# Reading a Minibinder Interface on Bacterial Transketolase

The target is the N-terminal section of a bacterial transketolase.

Target sequence: MADKKLVKKLDKDALEIRLKLLKLCEQTLIHVGGDLSVADLMTVIWQYAIRYDIKNPHWEERDRFILSKGHASAVTSFCQAMKGCYTYDEIYREYCTDNGRFAMHSCNLLNPYVDVSTGSLGHGLPVATGIAQGLRLKGNLQSRVYVVMGDGELNEGTMWEAVAVARQYKLGNIVGFVDCNHMSFDGRSKDVLDMGNLADKFRLYGWHAIEADGHDIGALIDVLDELPGPESKVPVVIVADTIKGRGVGFMENSAAWHAGKIDCESRKKAEQELIAAFEQKWGGQ

Starting binder sequence: SIMEELKKFMDKFKEEFRRAIKEGDIEELKELLKKALDTILMLILELTKNAKNEEDYDALIYLSKKFGKGAAYLDFLEDIDERRNQ

Modelled complex:
């Protein structure tokens, strides 16, 4: 059971990330729905799970991070800034200047804390398998490869070839996250990719698949703490149930808010809603 | 060597890409880039299956970084195209 003090801290971190996303969303158009859906996952990864040395971003034993969910660049950048990789001001200045879609420009060193971003294409899992195998070939049994994937990517045949290869070569250093936000539904995706069916499909391939509430930071910590070490021979995937736009009532489950820009009044209303929810959860403690 | 073969592949792609740039055809650029990225994914998976040493690790990292850069450029081309169509 995750420590309540730690959970509260990470919930506070996730709140701060959402507030920063909203401030950016007032400046410029961003993929705000998708950023909000992965905000808790990304917070746990960057503030809890990942092993990095911000002063030595090429540390050979560091964990690797692959961003396969292309529209999550803003939330990723803010989580890295919170860790100290660069300043928040750099994000606000460069994202606005560089049209957002080139968020890698603000982190131009291939963002040393994102080993690969696959943009809107996805296919991060084949890339993750290659990096994971390469680490094993160098004798590295300490590094994990974290890969964050969006909905719909798992309709691609090359993703499932990568799943098979990772199991064949016993790449237990892979920890995947699937952001399963249900609003990507177009009928066929929902029929094929519901959370239970997806986890079972990974299990049939011999992976350790775990279904989780993607907005329950305590549960996410518990899952991560129970994982075997990176020397494990069984790759892991966390299939996370999430809500597009989570935390902002008018954005939740709204196709209109897949991407957008908000005005000052809407931002303030959204901020008040987020803060109130945090205080309701933690205010008696 | 595997790295020599990978660099030959990239050089061939760069040649075709430069030609498409001179012609100013965004759709051809996107198609060439998508084909190269598909090939890179196939090479990553095949190399993962056959990799034996640190040079193979270097090749996997090289391909992975090229995939990421190509994906970012494809996003840039898609963004330009969307703006032209608005």
């Amino acid at each position: 059971m995750a420590d309540k003090k730690l959970v509260k801290k990470l919930d506070k971190d996730a709140l701060e990330i959402r507030l920063k996303l909203l401030k950016l969303c007032e400046q410029t158009l961003i993929h705000v729905g998708g950023d909000l859906s992965v905000a808790d996952l990304m917070t746990v990864i960057w503030q809890y799970a990942i092993r990095y040395d911000i002063k030595n971003p090429h540390w050979e034993e560091r964990d690797r991070f692959i961003l396969s969910k292309g529209h999550a660049s803003a939330v990723t950048s803010f989580c890295q800034a919170m860790k100290g990789c660069y300043t928040y001001d750099e994000i606000y200045r460069e994202y606005c200047t560089d049209n957002g879609r080139f968020a890698m420009h603000s982190c131009n060193l291939l963002n040393p804390y994102v080993d690969v971003s696959t943009g809107s294409l996805g296919h991060g899992l084949p890339v993750a398998t290659g990096i994971a195998q390469g680490l094993r070939l160098k004798g590295n049994l300490q590094s994990r490869v974290y890969v964050v994937m969006g909905d719909g990517e798992l309709n691609e045949g090359t993703m499932w070839e990568a799943v098979a290869v990772a199991r064949q070569y016993k790449l237990g250093n892979i920890v995947g996250f699937v952001d399963c936000n249900h609003m990507s539904f177009d009928g066929r995706s929902k029929d094929v990719l519901d959370m239970g069916n997806l986890a079972d499909k990974f299990r049939l391939y011999g992976w350790h698949a775990i279904e989780a509430d993607g907005h329950d930071i305590g549960a996410l910590i518990d899952v991560l703490d129970e994982l075997p070490g990176p020397e494990s021979k069984v790759p892991v995937v966390i299939v996370a149930d999430t809500i597009k736009g989570r935390g902002v009532g008018f954005m939740e489950n709204s196709a209109a808010w897949h991407a957008g820009k908000i005005d000052c009044e809407s931002r303030k209303k959204a901020e008040q809603e987020l803060i109130a929810a945090f205080e309701q959860k933690w205010g008696g403690q | 060597s595997i790295m020599e073969e990978l660099k030959k592949f990239m050089d061939k792609f760069k040649e075709e890409f430069r030609r498409a740039i001179k012609e100013g055809d965004i759709e051809e650029l996107k198609e060439l880039l998508k084909k190269a990225l598909d090939t890179i994914l196939m090479l990553i998976l095949e190399l993962t299956k056959n990799a034996k040493n640190e040079e193979d690790y270097d090749a996997l990292i090289y391909l992975s970084k090229k995939f990421g850069k190509g994906a970012a450029y494809l996003d840039f081309l898609e963004d330009i195209d969307e703006r032209r169509n608005q």

Every structure and binding outcome below is computed, not measured in a laboratory.

## Helix 2, the loop and helix 3

Q: Trial 1 makes L45W + N53F + Y57Q in the starting binder. L45 is on helix 2, N53 in the loop after it and Y57 on helix 3. What happens?

A: The trio comes out behind in the prediction, and the start stays the running best. Before the edits, L45 sits against the target's P126, E161 and A162, Y57 covers G134 and K138, and N53 only grazes L137. Afterwards the model cannot place the binder with confidence, so there are no new contacts to read. Tryptophan's extra bulk at 45 may be part of the problem, but the edits can't be separated.

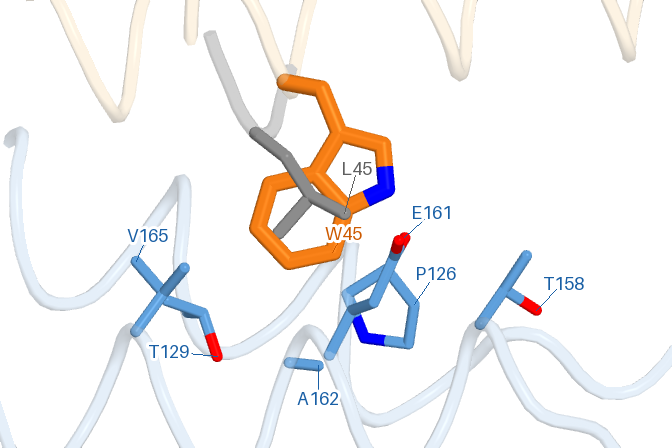
Close-up of L45W near the target's P126, T129, T158, E161, A162 and V165, with the old side chain in gray, the new one in orange and the target in blue. In every panel, a dashed line is a polar contact in that particular model; the discussion ignores those that don't recur across predictions.

Q: Trial 2 makes L41D + Y57L + F76W, again from the start. L41 is on helix 2; Y57 and F76 are on helix 3. Does this set help?

A: No: it is less likely to bind, by the model, and the running best is unchanged. L41 originally lies against the target's H123 and P126, Y57 against G134 and K138, and F76 against F102. Once more the placement is too uncertain to show what replaces them. Aspartate brings a charge where leucine was nonpolar, which probably suits P126 poorly, though the other two edits may matter as much.

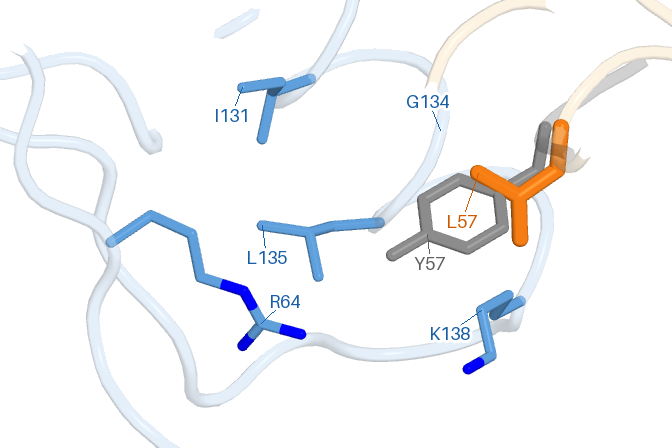
Close-up of Y57L, with the target's R64, I131, G134, L135 and K138.

## The far half of helix 3

Q: Trial 3 makes R18K + F67Q + L74F. R18 is on helix 1, away from the target; F67 and L74 are on helix 3. How does it fare?

A: The set is predicted to destabilize the complex, so the start remains the running best. F67 touches the target's T118 and V127, while Q67 keeps only V127. Residue 74 meets L121 as either leucine or phenylalanine, and residue 18 has no steady contact in either form. Glutamine's polarity is a likely handicap beside V127, but the trial does not isolate it.

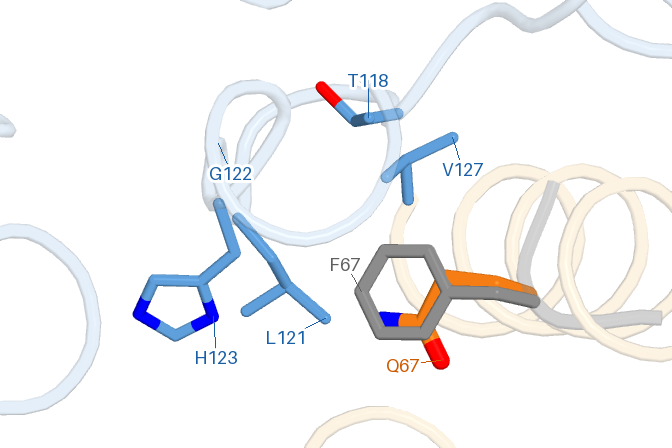
Close-up of F67Q, with the target's T118, L121, G122, H123 and V127.

Q: Trial 4 makes a single edit, D75H, further along helix 3. Can histidine replace the acid?

A: Not well: the edit comes out behind in the prediction, and the running best stands. D75 lies against the target's G119 and S120 and hydrogen-bonds to S120, including its backbone. H75 loses those bonds and rests on A103 and G119 instead. The new contacts probably don't repay the lost hydrogen bonds.

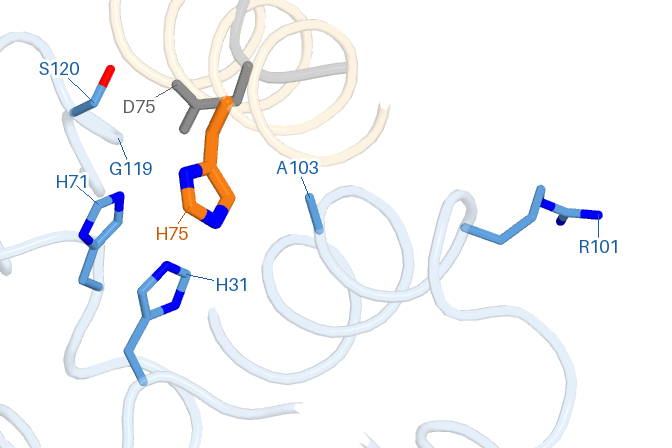
Close-up of D75H, with the target's H31, H71, R101, A103, G119 and S120.

## The target-facing side of helix 2

Q: Trial 5 makes L37G + L41A + T48V, all on helix 2. What do two smaller residues and one nonpolar swap do?

A: Together they are predicted to stabilize the complex, and this design becomes the running best. G37 keeps only slight contact with the target's L121 and H123, where L37 had leaned on L121. A41 still meets H123 and P126. T48 had touched Q133 and V165; V48 reaches those plus T129 and Y169. Nearby, K34 gains L121, D38 gains a hydrogen bond to H123 and L45 gains T129, while K49 loses V165. Valine's nonpolar side chain probably suits V165, but the gain belongs to the set.

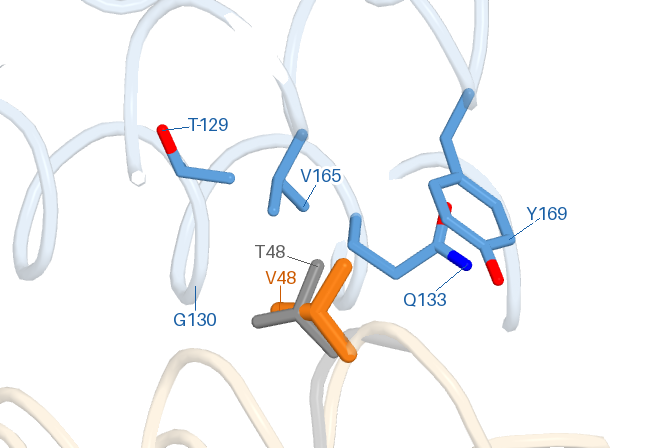
Close-up of T48V, with the target's T129, G130, Q133, V165 and Y169.

## The loop and position 75

Q: Trial 6 adds A51D + N53I + D75Y to the new running best. The first two are in the loop, the third on helix 3. Does the design tolerate them?

A: No: this set falls far behind in the prediction, and the running best is kept. The binder takes up a different pose. A51 and N53 had only light contact with the target, both at L137 and A51 also at Q133; their replacements have no steady contact. D75 had touched H105 and hydrogen-bonded to the backbone of S120, whereas Y75 merely skims Q168. With the whole pose changed, no single edit can be blamed.

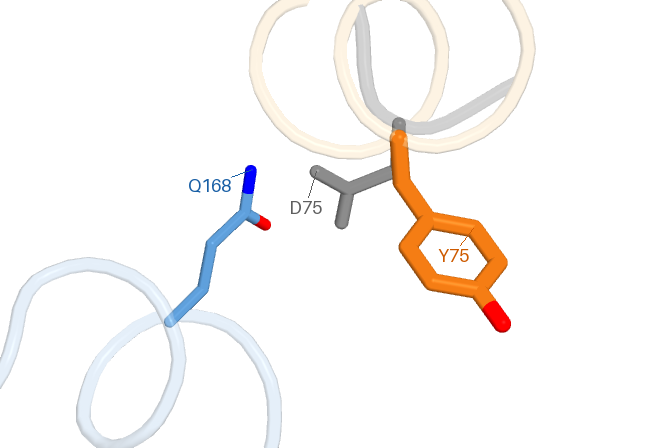
Close-up of D75Y, with the old binder laid onto the new pose and the target's Q168 drawn.

Q: Trial 7 makes only D75W in the running best. What does a large aromatic ring do here?

A: The prediction hardly moves, so the edit is not carried forward. W75 gives up H105 and the hydrogen bond to S120, and settles against the target's S73 and G119. Elsewhere, the binder's R83 gains a hydrogen bond to T28. Tryptophan's broad surface may offset what the acid provided.

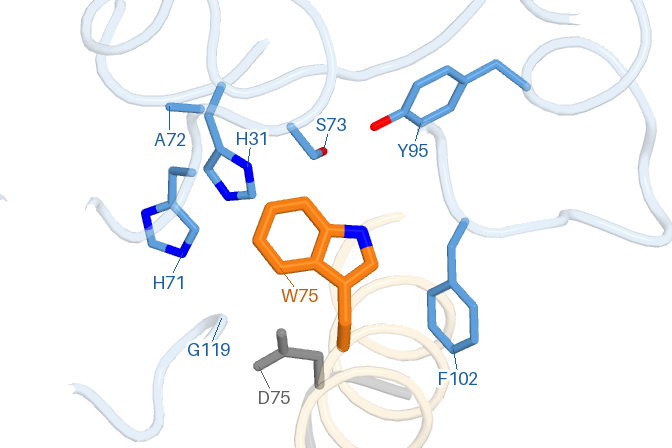
Close-up of D75W, with the target's H31, H71, A72, S73, Y95, F102 and G119.

## Back to the middle of helix 2

Q: Trial 8 makes A41Y + L45M + E46M in the running best, all on helix 2. E46 sits near the target's E161, a like charge. Is this a better surface?

A: Far from it: the design is much less likely to bind, by the model, and the running best stays. The pose shifts. Y41 keeps P126 and gains E161, with a hydrogen bond, but loses H123. M45 retains P126 alone, where L45 also met T129, E161, A162 and V165. M46 removes the like charge yet makes no steady contact. Y57, D58 and I61 gain contacts on helix 3, while K34, D38 and I44 lose theirs. Tyrosine's bulk in place of alanine may drive the shift, though the edits came together.

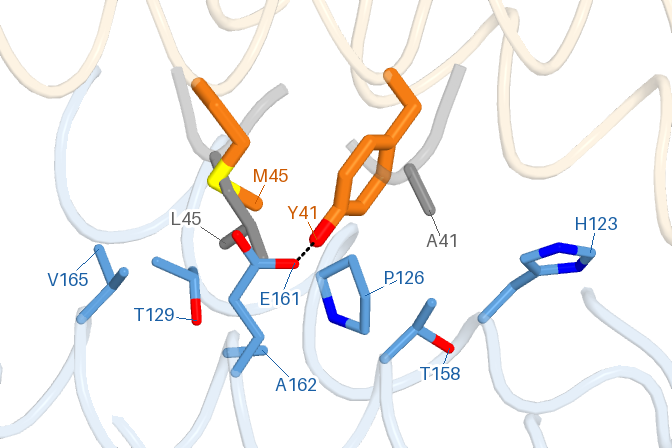
Close-up of L45M and A41Y, with the target's H123, P126, T129, T158, E161, A162 and V165.

Q: Trial 9 makes L45K + K52E + D79N in the running best: one edit on helix 2, one in the loop and one on helix 3. Can lysine pair with E161 and pay its way?

A: The pairing forms, but the set comes out behind in the prediction and is dropped. K45 makes a salt bridge with the target's E161 and still touches P126, yet loses T129, A162 and V165. Residue 52 grazes L137 before and after, and N79 loses a faint contact with R101. Y57 gains L137, while A41 loses P126. A charged side chain is probably a poor stand-in for leucine beside A162 and V165, though the other edits may contribute.

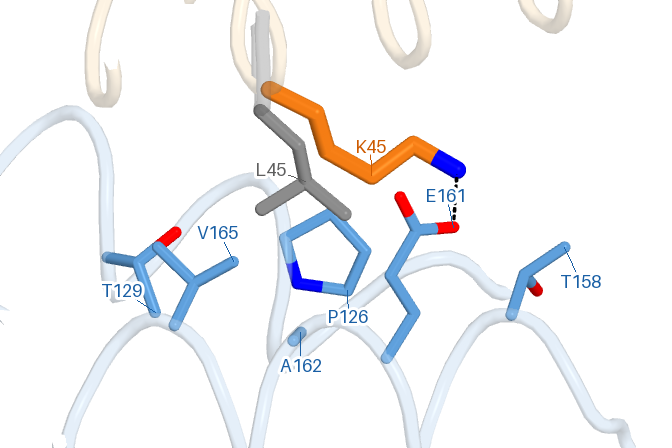
Close-up of L45K, with the target's P126, T129, T158, E161, A162 and V165.

## The loop, then F67

Q: Trial 10 makes N53D alone, in the loop. Does one added negative charge matter?

A: Yes: the edit comes out ahead in the prediction and becomes the running best. Both N53 and D53 make only marginal contact with the target's L137, so the contacts do not explain the gain.

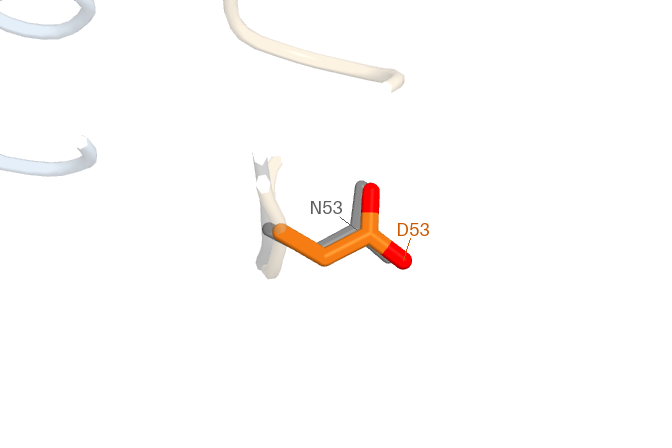
Close-up of N53D, where no target residue is close enough to be drawn.

Q: Trial 11 makes F67M alone, on helix 3. Does this position need an aromatic ring?

A: Apparently not: the outcome is about level, and F67 stays in the running best. M67 keeps the target's L121, H123 and V127 but loses T118, while L74 gains S120. Methionine is also large and nonpolar, which probably lets it do much the same job.

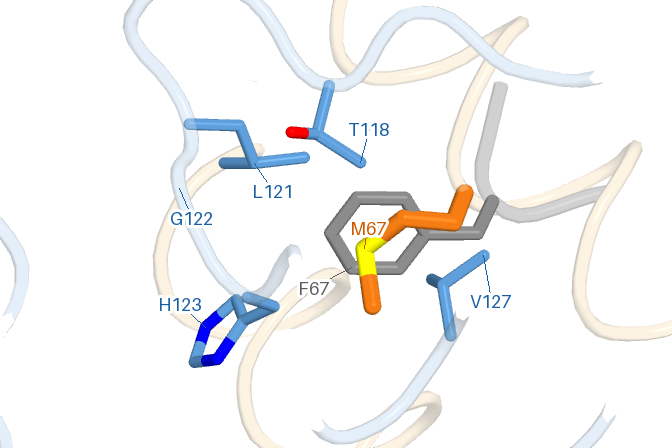
Close-up of F67M, with the target's T118, L121, G122, H123 and V127.

## Both ends of helix 2, and position 74

Q: Trial 12 makes A41P alone, within helix 2. Is proline an acceptable small residue?

A: It is predicted to destabilize the complex, so A41 is retained. P41 still touches the target's H123 and P126, but V48 loses its backbone hydrogen bond to Q133. Proline fits poorly inside a helix, so a disturbed helix 2 is a plausible cause.

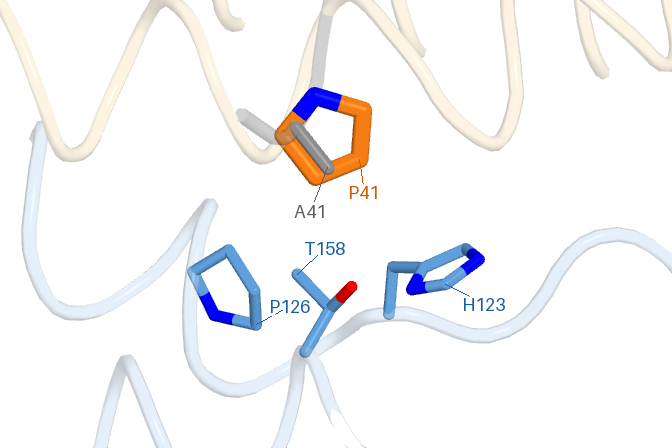
Close-up of A41P, with the target's H123, P126 and T158.

Q: Trial 13 makes I21E + D38L + L74Y. I21 is on helix 1, away from the target; D38 is on helix 2 and L74 on helix 3. What does the mixture do?

A: It is more likely to bind, by the model, and becomes the running best. E21, like I21, has no steady contact. L38 gives up a hydrogen bond to the target's H123 for slight contact with H123 and T158. Y74 keeps L121 and adds S120. Tyrosine, both aromatic and polar, plausibly suits that pair, but the trial cannot say which edit earns the gain.

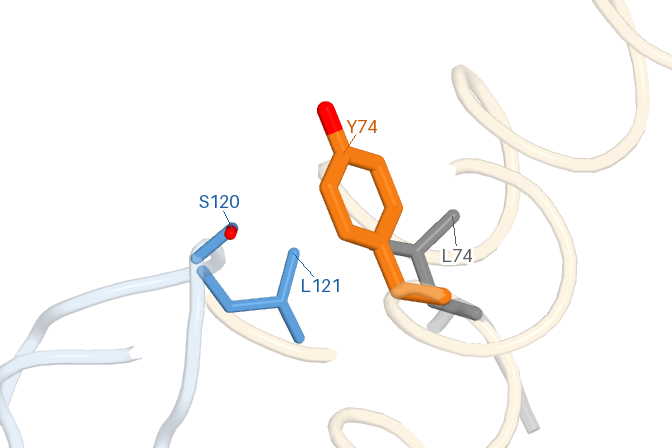
Close-up of L74Y, with the target's S120 and L121.

Q: Trial 14 makes G37W alone, near the start of helix 2. Does filling the space help?

A: No: the edit comes out behind in the prediction, and G37 stays. W37 gains firmer contact with the target's L121, and L38 now meets T158. However, I44 loses V127 and Y57 loses G134. Tryptophan's bulk probably disturbs the neighbouring fit.

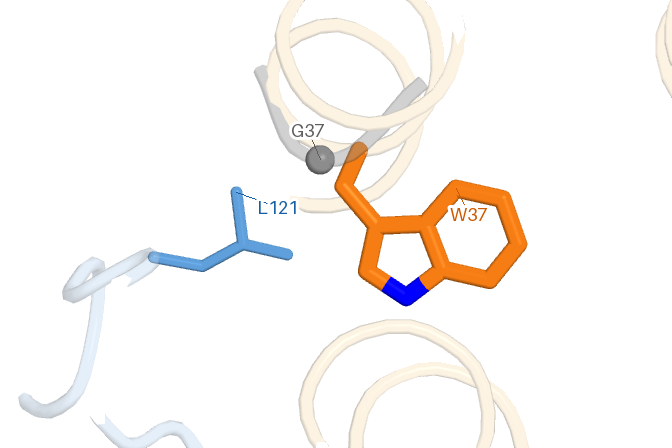
Close-up of G37W, with the target's L121.

## The loop and the end of helix 3

Q: Trial 15 makes D53Y alone, in the loop. Is the aspartate essential?

A: The model sees no real difference, so D53 simply remains in the running best. Both residues brush the target's L137, and D79 gains a hydrogen bond to H105. The contacts give no clear reason for the tie.

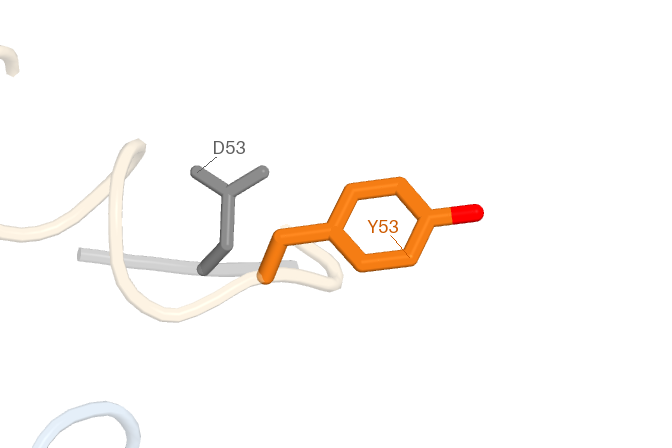
Close-up of D53Y, where no target residue is close enough to be drawn.

Q: Trial 16 makes I44L + A51I + R83M, on helix 2, in the loop and on helix 3. Are these mostly nonpolar swaps harmless?

A: Together they are predicted to destabilize the complex badly, and the running best is unchanged. L44 keeps the target's V127, I51 adds Q133 to L137, and M83 swaps faint contact with C96 and M104 for G100. Meanwhile L45 loses T129, and V48 loses Y169 and its backbone hydrogen bond to Q133. Isoleucine's extra size at 51 may disturb helix 2, but the edits are not separated.

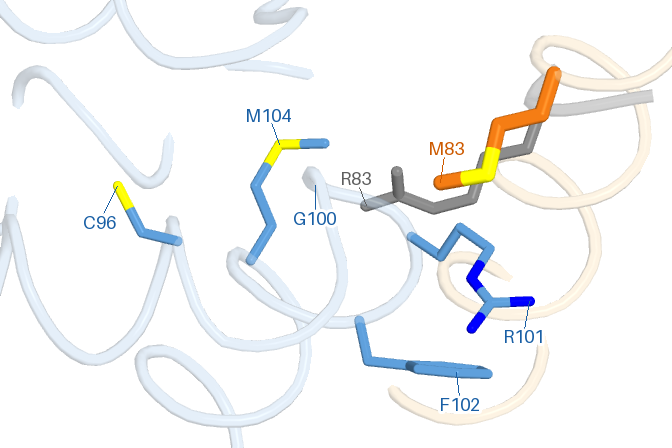
Close-up of R83M, with the target's C96, G100, R101, F102 and M104.

## The whole interface

The design from trial 13 is the overall best, and is predicted to bind far better than the start.

Final binder sequence: SIMEELKKFMDKFKEEFRRAEKEGDIEELKELLKKAGLTIAMLILELVKNAKDEEDYDALIYLSKKFGKGAAYYDFLEDIDERRNQ

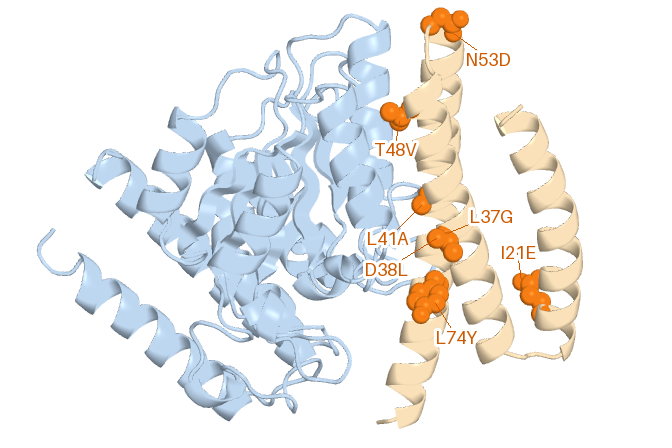
The whole final complex, with the target in pale blue, the binder in pale orange and the side chains that differ from the start as orange spheres.

## What this target wants from a binder

The predictions favor a nonpolar stripe on helix 2. I44, L45 and V48 cover the target's P126, V127, T129, A162 and V165. Every set that replaces L45 does worse, though none tests it alone. Beside the stripe, K49 forms a salt bridge with E161 and is worth keeping.

Small residues suit the start of this stripe: alanine at 41 and glycine at 37. Proline at 41 and tryptophan at 37 each lose ground alone. Aspartate and tyrosine at 41 appear only in losing sets.

On helix 3, Y57 and L60 cover the G130 to K138 stretch. Position 67 wants a large nonpolar side chain: phenylalanine and methionine score alike, while glutamine appears only in a losing set. Y74 meets S120 and L121 in the best design, but its own share of the gain is unknown. At 75, aspartate bonds to the backbone of S120; tryptophan matches it, and histidine does not.

In the loop, aspartate at 53 beats asparagine and ties with tyrosine, for reasons the contacts leave open. A51 is best left alone for now, since both sets that change it fall far behind.